# Editing a minibinder against a Rab-24-like protein

The target is Ras-related protein Rab-24-like isoform X1, from Pteriomorphia.

Target sequence: MASSGSKDGHLQLKVVLLGSAAVGKTCLVSRYVHDRFASNYQNTIGAAFVSKKIQALGKNVTLNIWDTAGSERYQSMTKMYYRGARAAILCYDVTDKSSFEKIRYWIGELQENEQFCRIYICGTKKDLIDNDPKVRAVSNDEAEVMAQDLQTCHFVTSSLTGENVDAVFQRIGEDYVKNMHSYPENQPKTNDDGDESFQLKPSSHDKASSSSCSFASCFKR

Starting binder sequence: MTLEEKLRALFSKYMGEFNADYLNIILQILQNVEEVNDFVERAAEEAFRDAYREAFPGFSTSDPAYQEGLQELFDIAYEYVDSQ

Folding the sequences together gives this model.
Amino acid sequence: MASSGSKDGHLQLKVVLLGSAAVGKTCLVSRYVHDRFASNYQNTIGAAFVSKKIQALGKNVTLNIWDTAGSERYQSMTKMYYRGARAAILCYDVTDKSSFEKIRYWIGELQENEQFCRIYICGTKKDLIDNDPKVRAVSNDEAEVMAQDLQTCHFVTSSLTGENVDAVFQRIGEDYVKNMHSYPENQPKTNDDGDESFQLKPSSHDKASSSSCSFASCFKR
Amino acid sequence: MTLEEKLRALFSKYMGEFNADYLNIILQILQNVEEVNDFVERAAEEAFRDAYREAFPGFSTSDPAYQEGLQELFDIAYEYVDSQ
């Protein structure tokens, strides 16, 4: 029979990797899923969708990983790739400043369209800056500021050495388990307490005491 | 017939001209799973539905032609994945 945890085996989430084509998203997924770095790895796995089962906080969790390698040139399909994602790994190359600026586009897209999607910031190619610090184009401080503003974490990884690769995905799984009851797919259907809106109320203390719009200067009558 | 050829025949049969990007999404999904579970079905269905909506704006999901095409999609998906 299925283990006693098989009913909770419905703990699964869509994880999407986003970022410029050259940042090594596919190599990150290949290292994580296959535990290898393929030297001719440019699109060799061809995977847009890969599942990996993990253990997080005592729960079985399936990560349904969407790799968007090369697909950003089909921008009309972008929403299809991230729709329903609960985690997005925004990848930039630590040696390429423009790749870091481009993840701001994805931050905006996700915040506008996917309210339940947690964002994770991932700098790739750590092995290059470990070997030669002068090639670093994105400072750790600016990446950490971005992560702090998003109330998320920042990882710097190497798909070549494997450094920090597992940690990214493990953290995603753990965060999902910690908050699993806040996601619509995991809420009990028989509960009569579906009004979580009260705890999500915006601060009711935003009194607009700055009602000093130039009424006196604008109207003389 | 290859999976891609089966998907093209399906899309052509039910939509005529179609946006191949939706087909390519379904192809990528099915080539990268070990089984067709509820998540895989939903992902494939969403891509097929979006393709159908682009071909026929305003269609109803209760349309018999759409439902027949969706069932054929699932038949193709199960046959392919089970054979891998």

Every structure and outcome below comes from computation, and none has been measured at the bench.

## 1. Y22R

If Y22R is introduced in the binder's helix 2, the predicted verdict is weaker binding. Neither the start nor this variant can be placed reliably on the target, so contacts cannot explain why a positive charge fares worse than an aromatic ring. The starting design remains the incumbent.

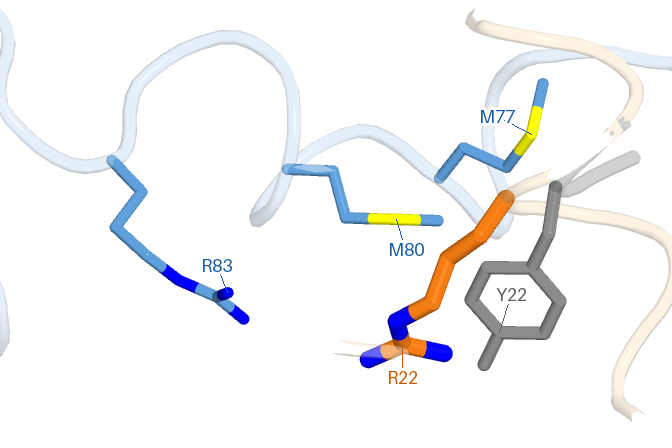
Y22R is shown near target Met77, Met80 and Arg83, with the old side chain gray, the new one orange and target residues blue. Each close-up shows one of several predicted models, with close polar atoms joined by dashes; the description keeps to bonds found in a majority of the models.

## 2. I25F and I29M

The predicted affinity conferred by I25F and I29M exceeds that of the incumbent. A well-defined binding position now emerges, with helix 2 against the target. Binder Phe25 nestles among target Trp66, Met80 and Tyr81, while binder Met29 lies against target Phe49 and Trp66.

An aromatic ring and a long, flexible side chain plausibly fill this hydrophobic patch better than two branched isoleucines, though their contributions cannot be separated. Both edits carry forward.

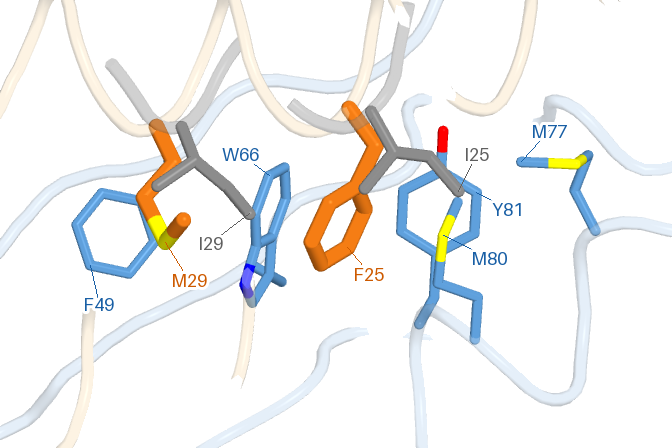
I25F and I29M are shown with target Phe49, Trp66, Met80 and Tyr81.

## 3. Y22V and E46T

The binder bearing Y22V and E46T is predicted to stick to the target far worse than the incumbent. Before the edits, binder Tyr22 rests on target Met77 and Met80, and Glu46, in the binder's helix 3, grazes target Arg83. Afterward, the binding position is uncertain. Valine lacks the ring's reach and threonine lacks the negative charge, so either loss could matter. Neither edit is kept.

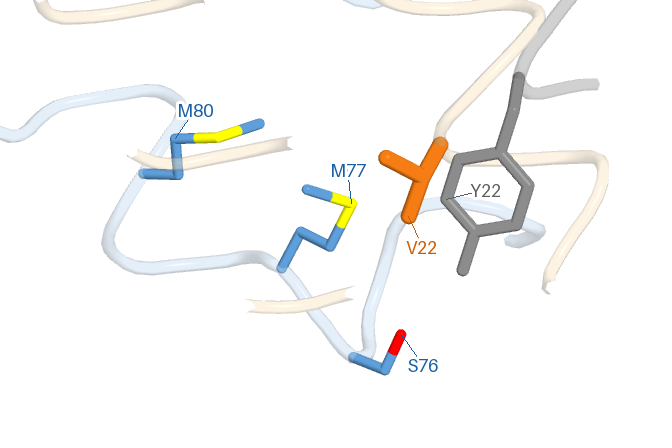
Y22V is shown with target Ser76, Met77 and Met80.

## 4. D21K and D50K

With D21K and D50K introduced, binding is expected to suffer. In the incumbent, Asp21 of helix 2 touches target Tyr74 and Met77, and Asp50 of helix 3 forms a salt bridge with target Arg83. The variant has no dependable placement. Lysine at 50 probably turns attraction into repulsion, but the charge reversal at 21 may also contribute. The incumbent stays.

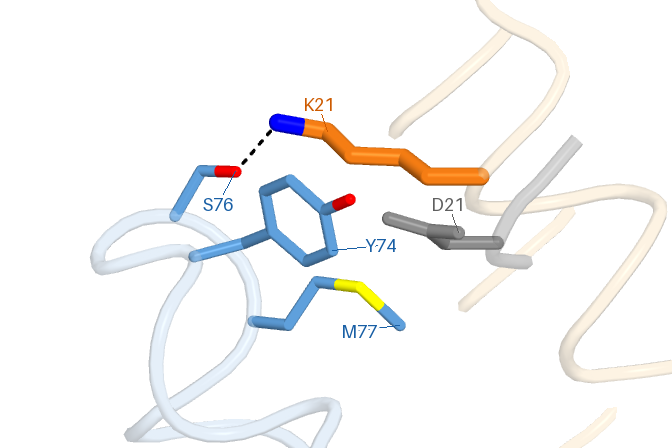
D21K is shown with target Tyr74, Ser76 and Met77.

## 5. Q28T

The computed affinity conferred by Q28T roughly equals that of the incumbent. Binder Gln28, in helix 2, leans on target Trp66. The compact threonine keeps that contact and adds target Ala48 as the binder shifts. The extra contact brings no clear benefit, and the edit is set aside.

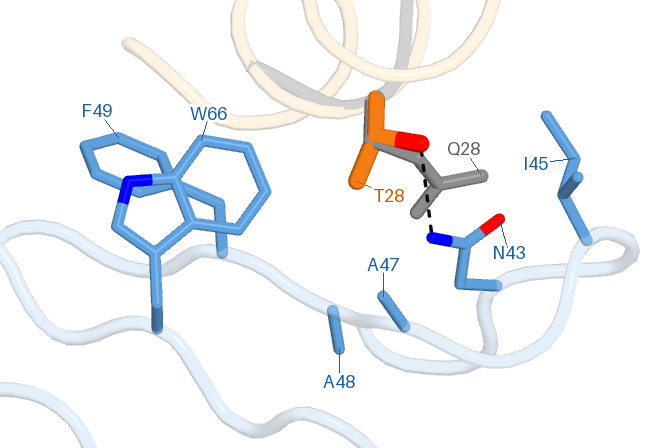
Q28T is shown near target Ala48 and Trp66, with the old binder overlaid on the new pose.

## 6. F25Y and N32M

The binder bearing F25Y and N32M is modelled as holding the target less well than the incumbent. Both sites are in helix 2, where Phe25 meets target Trp66, Met80 and Tyr81, and binder Asn32 meets target Phe49. The variant cannot be positioned with confidence, and this pair alone does not tell us whether the added hydroxyl or the longer, nonpolar methionine is responsible. The incumbent is unchanged.

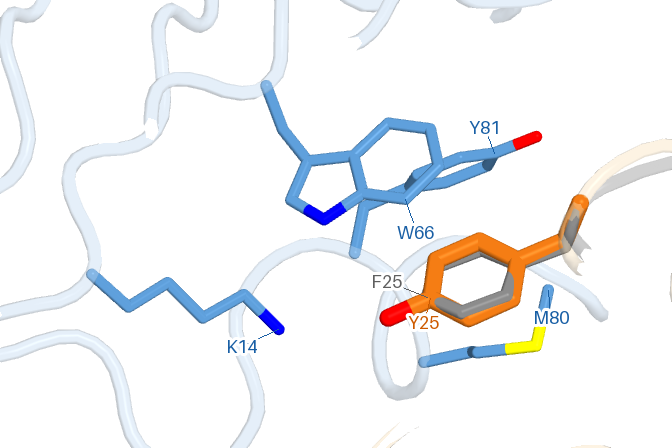
F25Y is shown near target Lys14, Trp66, Met80 and Tyr81, with the variant overlaid on the earlier pose.

## 7. F25Y

If F25Y is introduced alone, the prediction is improved binding. Binder Tyr25 keeps the ring's contacts with target Trp66, Met80 and Tyr81 and, as the binder shifts, gains a hydrogen bond to target Lys14. Tyrosine seems to suit a hydrophobic patch with a polar partner at its rim.

This also points to N32M as the liability in variant 6, at least alongside Tyr25. F25Y joins the incumbent.

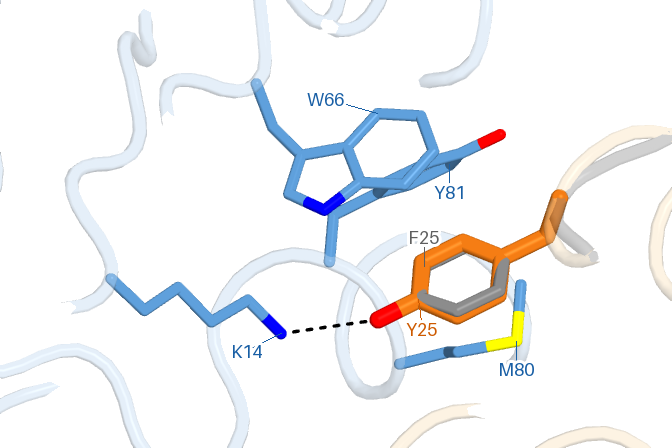
F25Y is shown near target Lys14, Trp66, Met80 and Tyr81, with the old binder overlaid on the new pose.

## 8. E46R

The predicted affinity conferred by E46R trails far behind that of the incumbent. Binder Glu46 only brushes target Arg83, yet with arginine here the complex is no longer well defined. Charges act beyond direct contact, so repulsion from Arg83 is a likely cause. Glu46 stays.

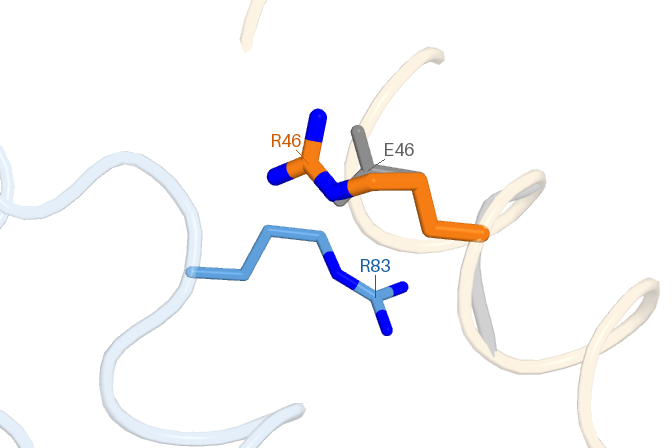
E46R is shown near target Arg83, with the variant overlaid on the earlier pose.

## 9. Y25L and E45V

The binder bearing Y25L and E45V is expected to stick far worse than the incumbent. It adopts a different pose, in which binder Leu25 touches target Trp66, Met77 and Met80 but lacks tyrosine's hydrogen bond to target Lys14 and its contact with Tyr81. In helix 3, Val45 reaches target Phe198, whereas Glu45 has no consistent partner. Losing the ring and hydroxyl is a plausible cost, although the edits are not separated. Both are dropped.

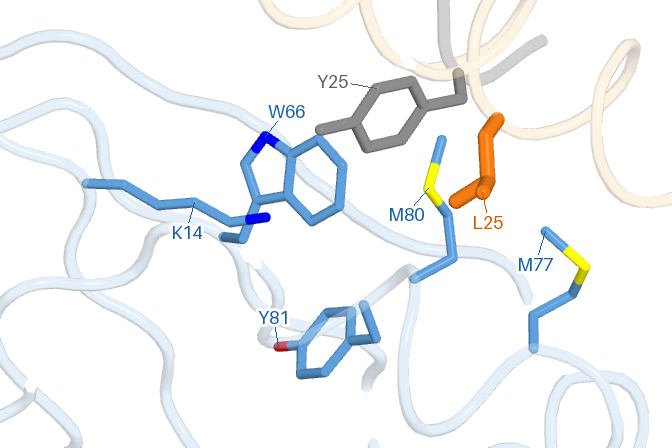
Y25L is shown with target Lys14, Trp66, Met77, Met80 and Tyr81.

## 10. Y22L and E45D

If Y22L and E45D are introduced, the computed verdict is a large impairment. The incumbent's Tyr22 lies across target Met77 and Met80, while its Glu45 makes no lasting contact. The variant has no reliable placement. Since E45D preserves the charge, suspicion falls on the lost ring, though aspartate's lower helix propensity could also matter. The incumbent stands.

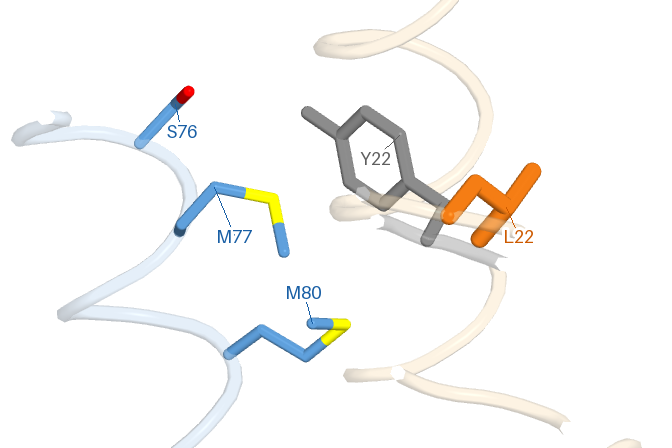
Y22L is shown near target Ser76, Met77 and Met80, with the variant overlaid on the earlier pose.

## 11. Y25W and Q71W

The modelled affinity conferred by Y25W and Q71W falls far below the incumbent's. The binding position becomes uncertain. Tryptophan may be too bulky for the space binder Tyr25 occupies beside target Trp66, Met80 and Tyr81, and it has no hydroxyl to offer target Lys14. Binder Gln71, in helix 4, has no regular target partner, but its replacement cannot be cleared of blame. Neither edit is kept.

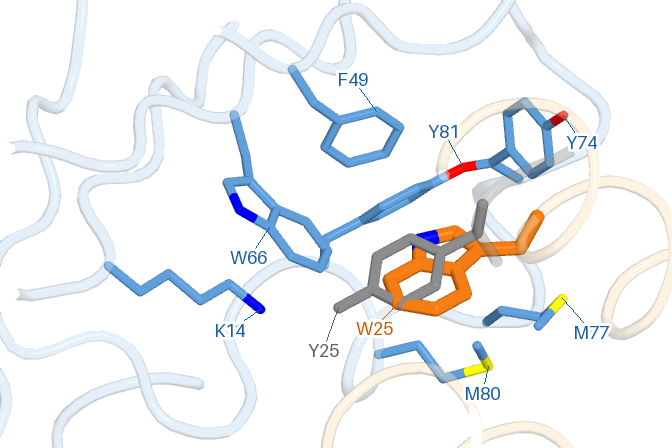
Y25W is shown with target residues including Lys14, Trp66, Met80 and Tyr81.

## 12. E46M

The binder bearing E46M is predicted to grip the target less well than the incumbent. Where binder Glu46 just skims target Arg83, methionine settles against target Met80, Arg83 and Phe198 in a shifted pose. The added packing apparently fails to repay the lost charge. Together with E46R, this suggests an order of preference at 46: negative, then neutral, then positive. Glu46 is retained.

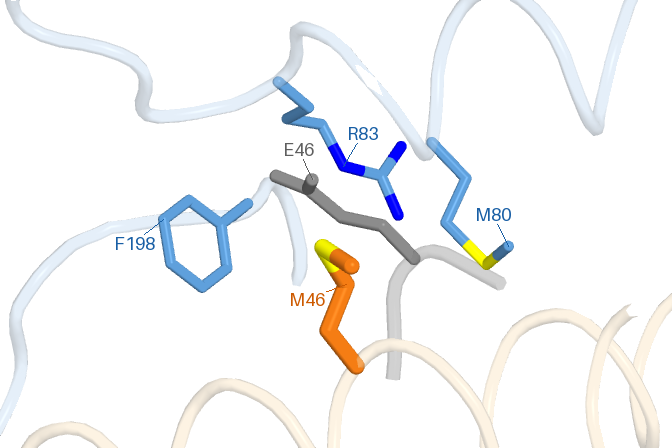
E46M is shown with target Met80, Arg83 and Phe198.

## 13. Q28T and A43E

If Q28T and A43E are introduced, the predicted verdict is a large improvement. Binder Thr28 again adds target Ala48 to the existing Trp66 contact. In helix 3, Ala43 has no steady partner, but Glu43 reaches target Lys14 and forms a salt bridge. As the binder shifts, its Tyr25 gains a hydrogen bond to target Trp66, and its Glu46 makes a salt bridge with target Arg83.

Q28T alone makes little difference in variant 5, which hints that the new charge matters. That variant has Phe25, however, and A43E is not tested alone, so the credit belongs to the pair. Both carry forward.

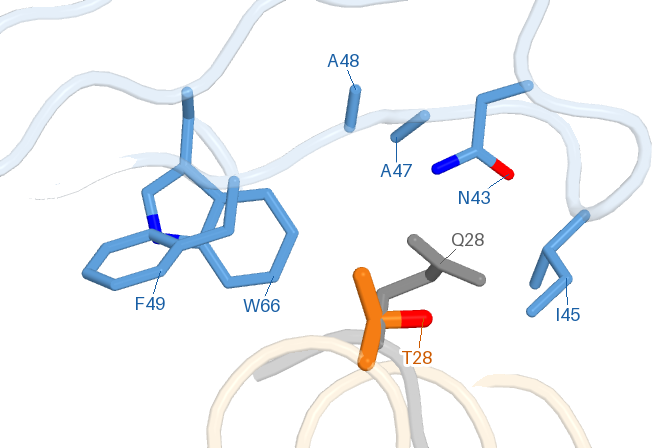
Q28T is shown with target Ile45, Ala48, Phe49 and Trp66.

## 14. D38T

The expected affinity conferred by D38T about matches that of the incumbent. Binder Asp38, in helix 3, has no persistent target contact, and threonine only grazes target Gln12 as the pose shifts. The position appears peripheral, and the incumbent keeps Asp38.

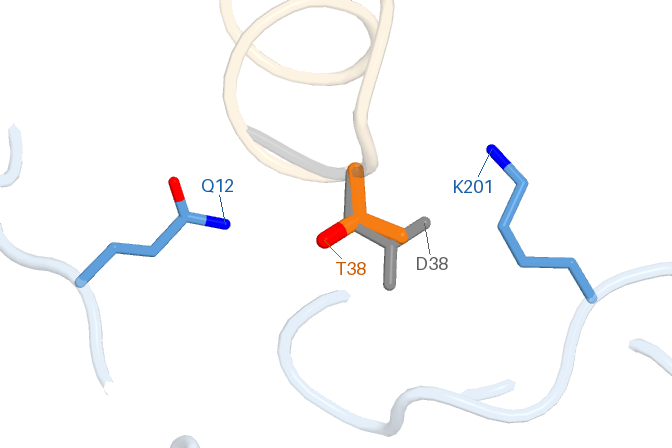
D38T is shown near target Gln12 and Lys201, with the old binder overlaid on the new pose.

## 15. M29W and Q31L

The binder bearing M29W and Q31L is computed to stick far worse than the incumbent. In helix 2, Trp29 keeps methionine's contacts with target Phe49 and Trp66 and adds Asn64, while position 31 has no stable partner before or after.

The binder shifts, and its Tyr25 loses the hydrogen bond to target Trp66. Binder Thr28 trades target Ala48 for Phe49, binder Val33 leaves that same Phe49, and binder Phe39 picks up target Leu13. The bulky tryptophan may push its neighbors out of a better arrangement, although Q31L could contribute. Both edits are dropped.

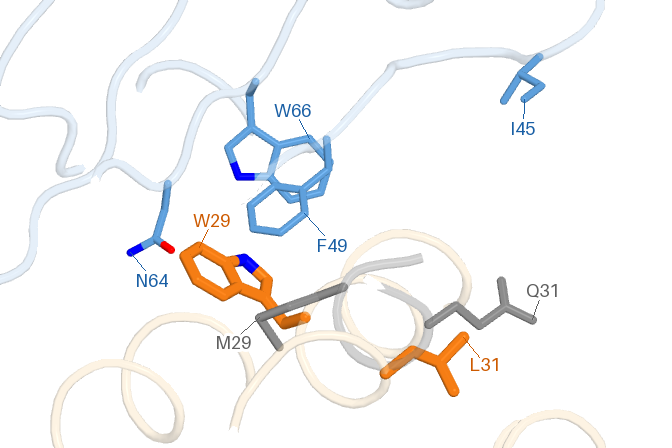
M29W and Q31L are shown with target Ile45, Phe49, Asn64 and Trp66.

## What this target wants from a binder

The best design is variant 13, which differs from the start by I25Y, Q28T, I29M and A43E. It has a confidently modelled interface and far better predicted binding.

Final sequence: MTLEEKLRALFSKYMGEFNADYLNYILTMLQNVEEVNDFVEREAEEAFRDAYREAFPGFSTSDPAYQEGLQELFDIAYEYVDSQ

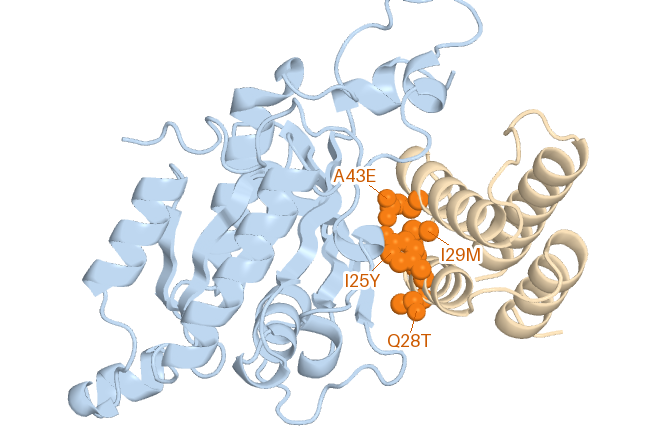
The final complex shows the target in pale blue and the binder in pale orange, with the side chains of I25Y, Q28T, I29M and A43E as orange spheres.

The predictions favor a helix 2 that covers the target's hydrophobic patch of Phe49, Trp66, Met80 and Tyr81. Tyrosine does best at binder position 25, combining ring packing with hydrogen bonds to target Lys14 and Trp66. Around it, the favored binder has an aromatic ring at 22, a compact threonine at 28, a flexible methionine at 29 and asparagine at 32, though this evidence comes mostly from paired edits.

On helix 3, the predictions favor acidic side chains facing the target's positive charges: binder Glu43 for target Lys14, and binder Glu46 and Asp50 for target Arg83. Binder Phe39 also sits against target Gln12, Lys14, Phe49 and Asn64, but no variant tests it.

The predictions argue against adding positive charge near target Arg83 or trading the acid at binder position 46 for hydrophobic contact. More tentatively, they disfavor losing the binder's rings at 22 and 25, methionine at 32, and tryptophan at 25 or 29. Matching size and charge appears to count for more here than touching more of the target.